Engineer: The target is the takeout-like protein from Tenebrionidae: MKRFILFLCFAFCENAKLPPNFQKCNRNQADLKECVLKAAQNGISQLTRAYDKINIPNLEPFEVPEVIVGQGSGTVAVDQNFKNCKFSGFYKMKLEQFEFDFDKKILHILGTFPDITKKCDYELDGKVLLLPIKGTGKSTVVLENLVADVVFPFEEY

The starting minibinder is: MEELRIRIEQELNLTTDLTPEQIAEITMRIHVPPINFKDSKKVRADMTIFYEGKEYKFDDELSDQ

Computed backbone of the complex, before any changes:
């Protein structure tokens, strides 16, 4: 899950050009906070395809070829290799806050994901109390009501 | 306040001397990742494991209340 948050930072916090149908706001407008929140919500809802010209990959599903998670100590030493993972549901994010603080140069994002689904093939290989365990499987993980409350620094240009 | 719910379904084909109950317990501990976007998060997890034609269900609360 940490990779999803880092990925969102890349998609929204890296001075990328906006796609044609994304809403724009003027930094000096009186209702800037409301405009930016609406624009961000609109942009997130459109992240169901790649936008190659601004380096945004498709997030629906977001595909990760391989993730290795080690359990590396004591009586349990098991490696899990998640293969061909597909993450879905990021576009459903409901924003409550998407606020620039230009004095502190931070972006504060607060929102909730109704659901995020990870589907992977996986391999398991290791030992429990010196007993070998090895095999394959299919994994589905659903996160419901995941809250994202994050702060990112930014640079003005 | 809404609680974070984690639901896990796994279909397993394993070579092991462990019992199905031990497999399920170890798998549950491995698959519930720490997710910390905010100190006030409430977490509930459940898991369903399908192994050798049998279904195993587990439920756990990880809330910081």
């Amino acid at each position: 899950m940490k990779r999803f948050i880092l990925f969102l930072c890349f998609a929204f916090c890296e001075n990328a050009k906006l796609p044609p149908n994304f809403q724009k706001c003027n930094r000096n407008q009186a209702d800037l906070k409301e405009c930016v929140l609406k624009a961000a919500q609109n942009g997130i809802s459109q992240l169901t395809r790649a936008y190659d010209k601004i380096n945004i990959p498709n997030l629906e599903p977001f595909e990760v070829p391989e993730v290795i998670v080690g359990q590396g100590s004591g009586t349990v030493a098991v490696d899990q290799n998640f293969k061909n993972c597909k993450f879905s549901g990021f576009y459903k994010m409901k924003l409550e806050q998407f606020e620039f603080d230009f004095d502190k140069k931070i972006l504060h994002i607060l929102g909730t994901f109704p659901d995020i689904t990870k589907k992977c093939d996986y391999e398991l290989d290791g030992k429990v109390l010196l007993l070998p365990i090895k095999g394959t499987g299919k994994s589905t993980v659903v996160l419901e009501n995941l809250v994202a409350d994050v702060v990112f620094p930014f640079e003005e240009y | 306040m809404e609680e974070l719910r984690i639901r896990i379904e796994q279909e397993l084909n394993l070579t092991t001397d462990l019992t199905p109950e031990q497999i399920a317990e170890i798998t549950m501990r491995i698959h519930v990742p720490p997710i910390n976007f905010k100190d006030s998060k409430k977490v509930r997890a459940d898991m369903t494991i399908f192994y050798e034609g049998k279904e195993y269900k587990f439920d756990d609360e990880l809330s910081d209340q």

Analyst: All structures and binding effects here are computed, not measured.

Engineer: The binder's Leu18 sits in a loop against the target's Val128. If I introduce L18V, does predicted binding go down?

Analyst: No, it holds steady. Valine rests on the target's Ile133 instead, apparently trading one hydrophobic contact for another. The starting design remains the running best.

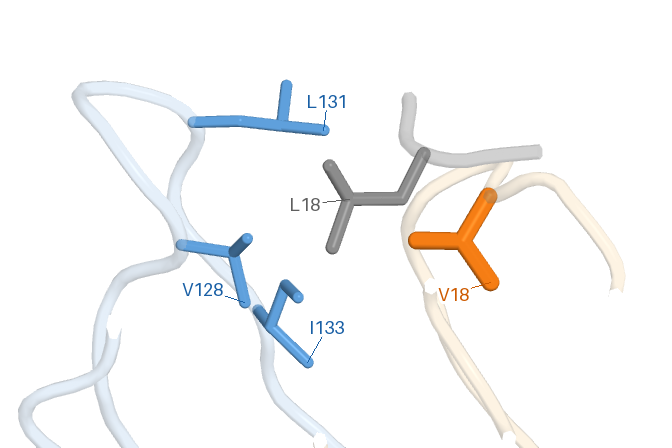
L18V near the target's Val128, Leu131 and Ile133, with the old side chain gray, the new one orange and target residues blue. Only one of the repeated predictions is pictured each time, with dashes for its possible hydrogen bonds; a bond that most other predictions lack is treated as absent in the text.

Engineer: Gln10, on the binder's first strand, touches and hydrogen-bonds to the target's Ser139. Is the Q10H variant predicted to improve on the running best?

Analyst: Yes, it is an improvement, and we keep it. Histidine still touches Ser139, and now lies against and hydrogen-bonds to the target's Tyr122. A flat, polar ring probably suits that aromatic neighbor.

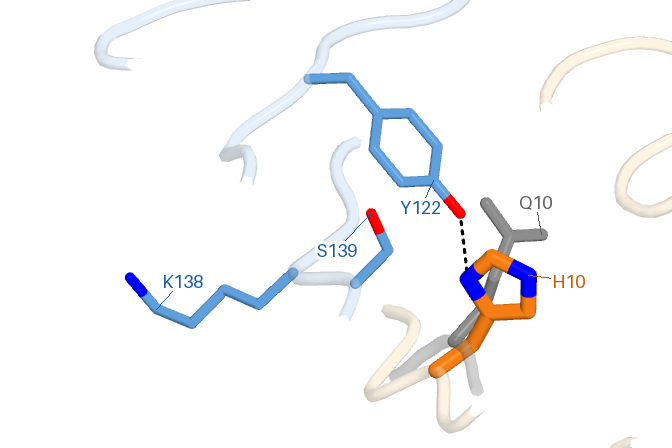
Q10H with the target's Tyr122, Lys138 and Ser139.

Engineer: On the same strand, Arg7 pairs its backbone with the target's Val142. Would the R7L variant be expected to lose grip?

Analyst: No, its predicted grip stays about the same, so Arg7 stays. Leucine preserves the pairing, which needs no particular side chain, and also leans on Val142.

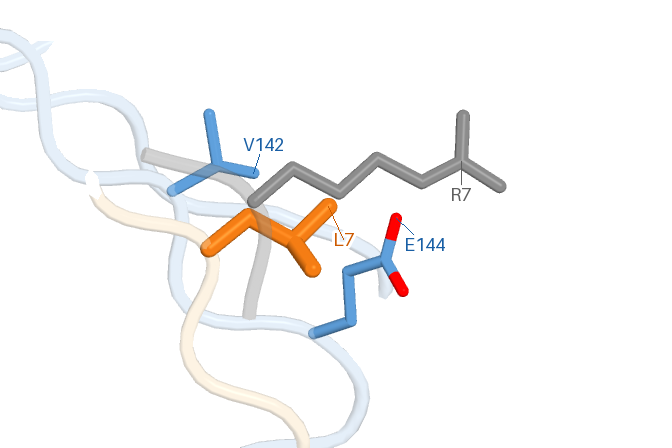
R7L with the target's Val142 and Glu144.

Engineer: Further along the strand, Leu12 contacts the target's Tyr122. Does L12K lower predicted binding?

Analyst: Yes, it drops sharply, and the mutation is discarded. The complex cannot be modelled with confidence, so any reason is tentative, but a positive charge may be unwelcome on a stretch of target carrying Lys134 and Lys138.

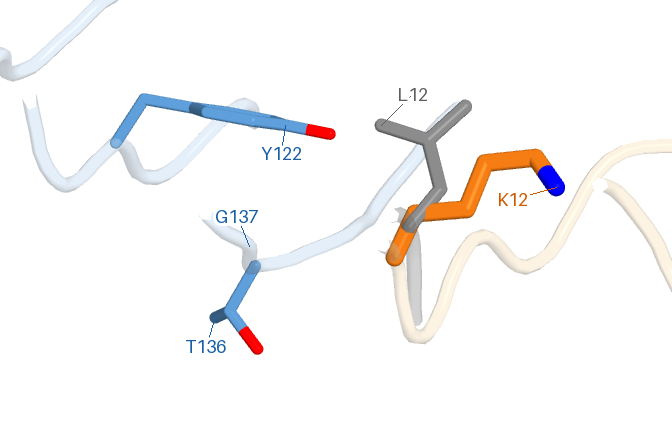
L12K with the target's Tyr122, Thr136 and Gly137.

Engineer: The binder's Asn13 pairs its backbone with the target's Thr136. Is N13Y predicted to be an improvement?

Analyst: No, it is a large step backward, so Asn13 stays. The pairing survives, while the binder's Leu14 comes off the target's Gly135. A bulky ring might disturb the strand's end, though the contacts hardly explain so large a loss.

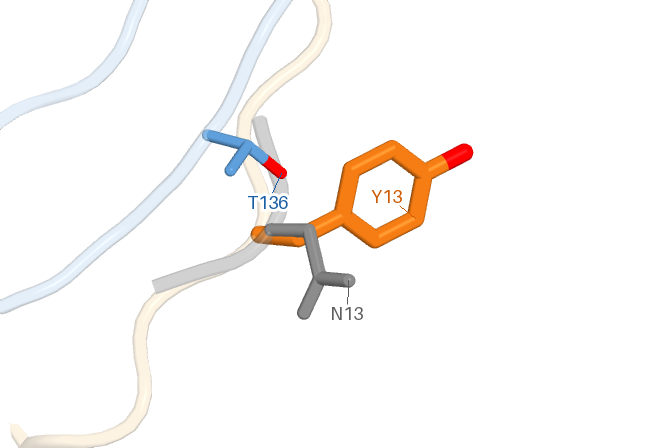
N13Y with the target's Thr136.

Engineer: Glu11 makes the strand's backbone link to the target's Lys138. If the E11N variant were made, would its modelled grip loosen?

Analyst: No, it stays much the same, and we do not adopt it. Asparagine keeps the link while contacts elsewhere reshuffle, suggesting that the backbone matters more here than the negative charge.

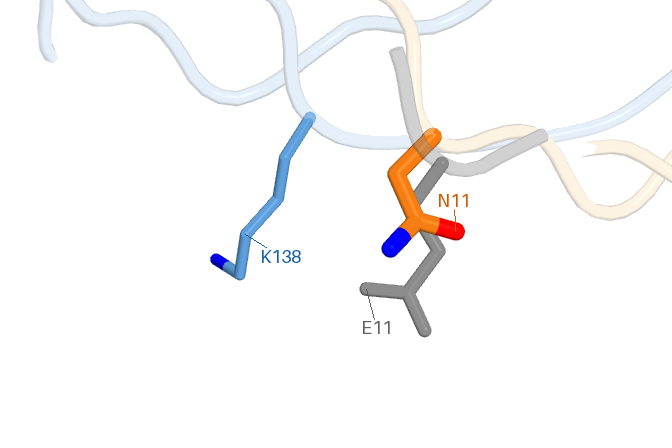
E11N with the target's Lys138.

Engineer: Phe37, in a binder loop, has no lasting contact with the target. If I introduce F37V, does predicted binding go down?

Analyst: Yes, it drops, so we keep Phe37. Valine makes no lasting contact either, and the binder's Ile30 loses the target's Phe82. The ring may support the binder's own fold, but the contacts do not settle that.

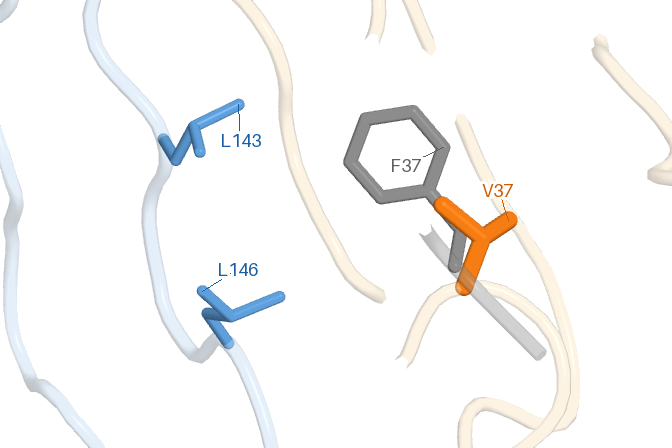
F37V with the target's Leu143 and Leu146.

Engineer: Ile30, on the binder's helix, presses against the target's Gln80, Phe82 and Leu124. Is I30A predicted to beat the running best?

Analyst: Yes, and it becomes the new running best. Alanine touches the target's Val69 and Phe82, while the backbone of the binder's Ile26 gains a hydrogen bond to Gln80. The smaller side chain probably lets the helix settle more snugly.

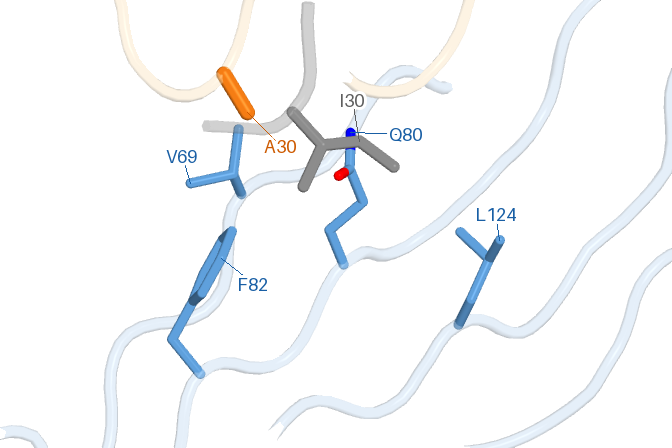
I30A with the target's Val69, Gln80, Phe82 and Leu124.

Engineer: The binder's loop residue Thr16 touches the target's Ile133 and hydrogen-bonds to the backbone of Pro132. Would T16I be expected to lose grip?

Analyst: Yes, its predicted grip loosens, so Thr16 stays. Isoleucine contacts the target's Leu131 and Ile133 but has no hydroxyl for that bond, and the binder's Ile26 leaves the target's Val128. Extra hydrophobic contact seems a poor substitute for the polar anchor.

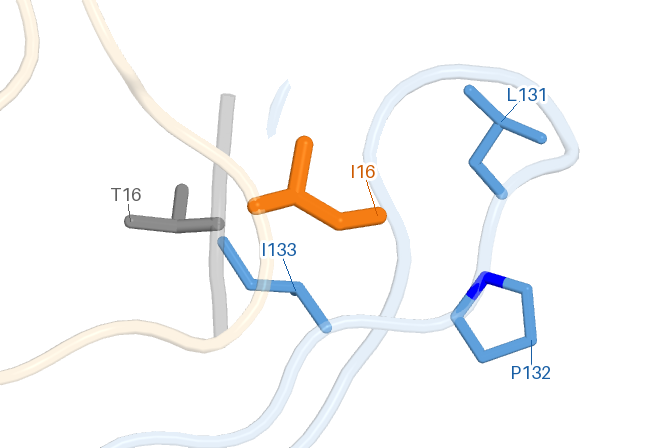
T16I with the target's Leu131, Pro132 and Ile133.

Engineer: In the same loop, Leu14 lies against the target's Leu124, Ile133 and Gly135. Does predicted binding fall with L14V?

Analyst: No, it goes up, and the mutation is carried forward. Valine sits on the target's Lys134 and Gly135, and the binder's Ile23 now reaches Ile133. A compact, beta-branched residue may fit better just past the end of the paired strand.

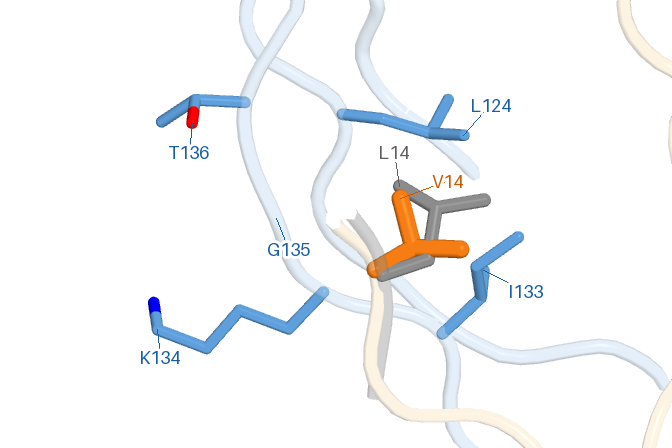
L14V with the target's Leu124, Ile133, Lys134, Gly135 and Thr136.

Engineer: Back to the binder's Leu12, still against the target's Tyr122. Is the L12Q variant a predicted improvement?

Analyst: No, it is roughly equal, so Leu12 stays. Glutamine only grazes the target's Lys134, Gly135 and Thr136, while the binder's His31 picks up Tyr122. Since a neutral polar residue is tolerated, lysine's problem was more likely its charge than the loss of leucine.

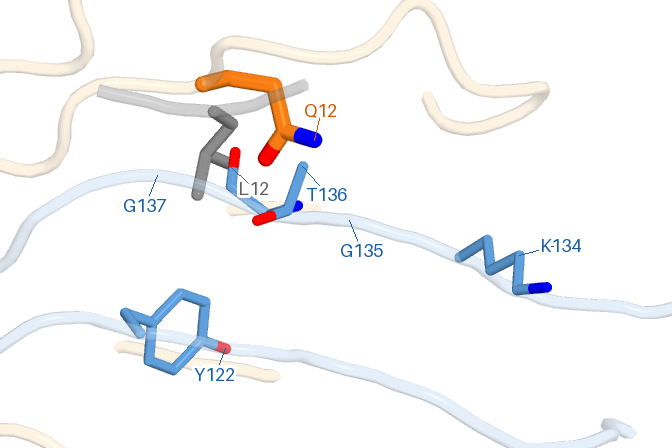
L12Q with the target's Tyr122, Lys134, Gly135, Thr136 and Gly137.

Engineer: His31, on the binder's helix, contacts the target's Phe82 and Val141 and hydrogen-bonds to Lys118. Would H31M weaken the modelled grip?

Analyst: Yes, greatly, and we leave it out. Methionine touches the target's Phe82, Tyr122 and Ser139, but the bond to Lys118 disappears and the binder's His10 lets go of Ser139. This partly polar site seems to need hydrogen bonding as well as packing.

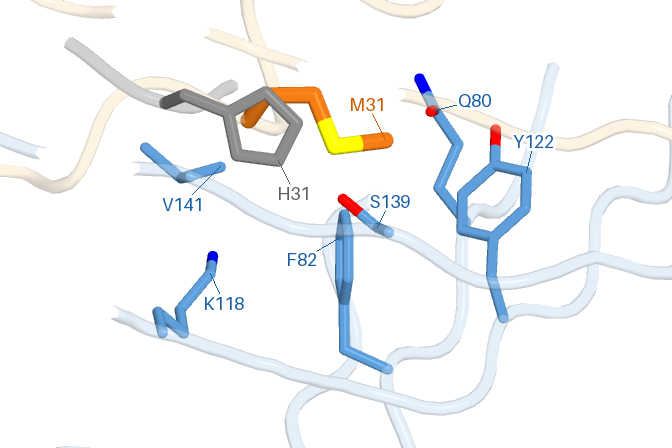
H31M with the target's Gln80, Phe82, Lys118, Tyr122, Ser139 and Val141.

Engineer: The binder's Arg7 now pairs with and rests on the target's Val142, and forms a salt bridge with Glu144. If I introduce R7E, does predicted binding go down?

Analyst: Yes, steeply, so Arg7 stays. No reliable binding arrangement emerges, but repulsion from Glu144 is a plausible cause. Leucine was tolerated earlier, so avoiding a negative charge appears more important than having a positive one.

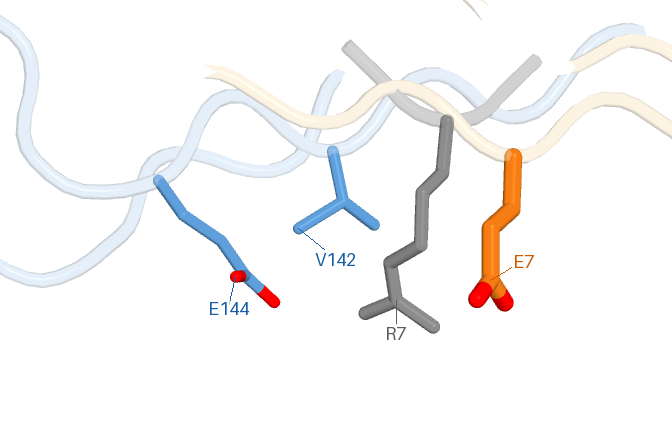
R7E with the target's Val142 and Glu144.

Engineer: Thr15, in the binder's loop, pairs its backbone with the target's Lys134. Is T15Q predicted to improve on the running best?

Analyst: No, it is a step backward, and Thr15 stays. Glutamine keeps the pairing, yet the binder's distant Asn36 loses the target's Asp149 and Val150. The local contacts offer no explanation.

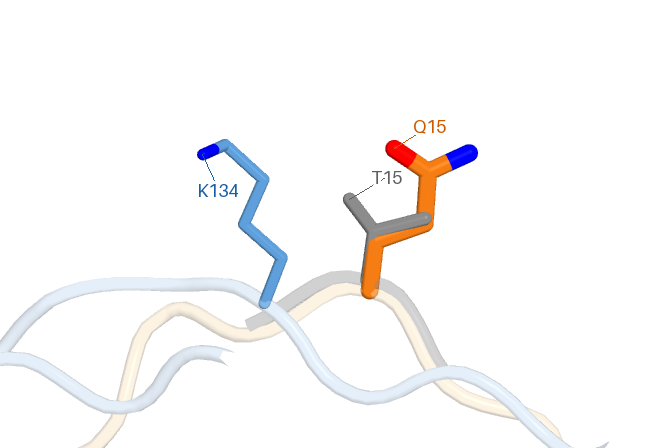
T15Q with the target's Lys134.

Engineer: The binder's His10 sits against the target's Tyr122 and Ser139, hydrogen-bonding to the serine. Would the H10K variant be expected to lose grip?

Analyst: Yes, its predicted grip loosens greatly, so we keep histidine. Lysine retains only Tyr122, and the binder's His31 loses its bond to the target's Lys118. A flexible, charged chain probably fits poorly where neutral glutamine served and a ring did better.

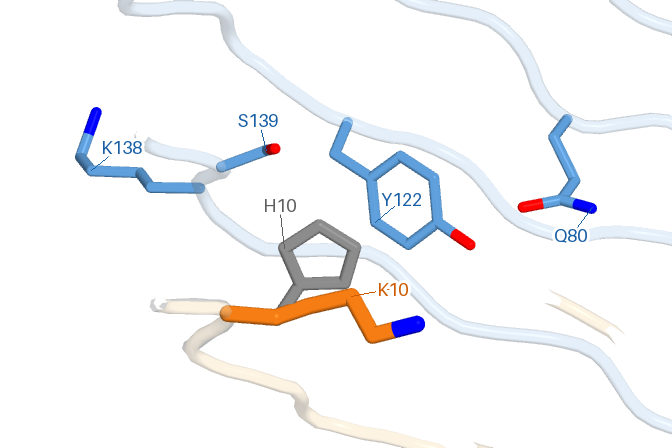
H10K with the target's Gln80, Tyr122, Lys138 and Ser139.

Engineer: Ser40, in a binder loop, has no consistent contact with the target. Does S40Q bring predicted binding down?

Analyst: No, it goes up, giving a new running best. Glutamine lies against the target's Val147 and hydrogen-bonds to its backbone, and the binder's Met1 also reaches Val147. The longer side chain likely spans a gap that serine cannot.

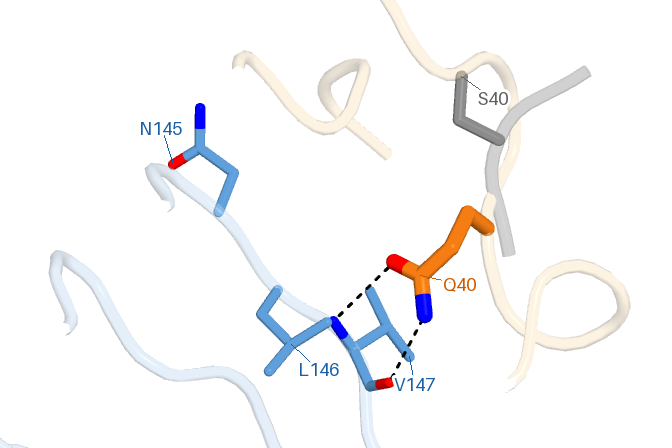
S40Q with the target's Asn145, Leu146 and Val147.

Engineer: Ala30, on the binder's helix, now touches the target's Val69, Gln80 and Phe82. Is A30G a predicted improvement?

Analyst: No, it is roughly equal, so Ala30 stays. Glycine only brushes those residues and the target's Lys118, while the binder's Thr27 takes over from Ile26 in bonding to Gln80. Smallness seems to matter more here than alanine's methyl contacts.

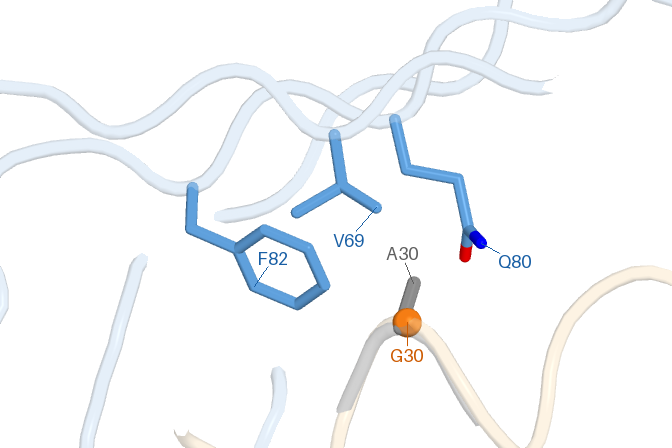
A30G with the target's Val69, Gln80 and Phe82.

Engineer: Which design is best overall?

Analyst: The one carrying Q10H+L14V+I30A+S40Q. It is predicted to bind far better than the start, with a confidently modelled interface. Its sequence is: MEELRIRIEHELNVTTDLTPEQIAEITMRAHVPPINFKDQKKVRADMTIFYEGKEYKFDDELSDQ

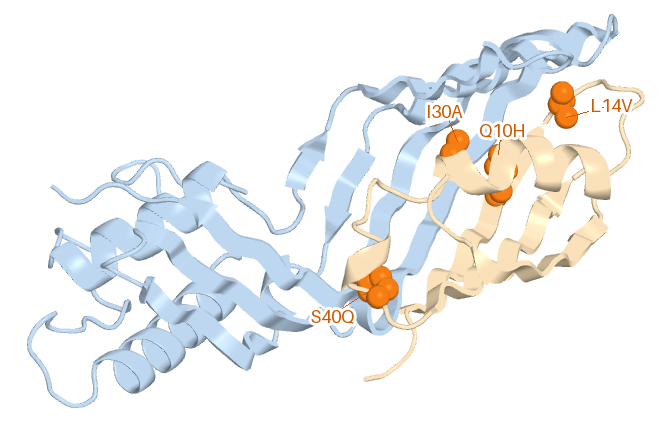
The final complex, with the target pale blue, the binder pale orange and side chains that differ from the start as orange spheres.

Engineer: What does this target want from a binder?

Analyst: The predictions favor a strand that pairs through binder positions 5, 7, 9, 11 and 13 with the target's Glu144, Val142, Thr140, Lys138 and Thr136. Between them, the binder's Leu4, Ile6 and Ile8 cover the target's hydrophobic Leu146, Leu143 and Val141, though no variant tests those residues. Position 10 does best with histidine against the target's Tyr122, while position 7 accepts arginine or leucine and position 12 leucine or glutamine.

On the binder's helix, they favor a small residue at 30, facing the target's Phe82, and a hydrogen-bonding histidine at 31. In the loops, they favor compact valine at 14, threonine at 15 and 16, and glutamine at 40 to reach the target's Val147.

They disfavor lysine at binder positions 10 and 12, glutamate at 7 beside the target's Glu144, tyrosine at 13 and methionine at 31. They also favor leaving the binder's Phe37 in place, even though it has no lasting contact with the target.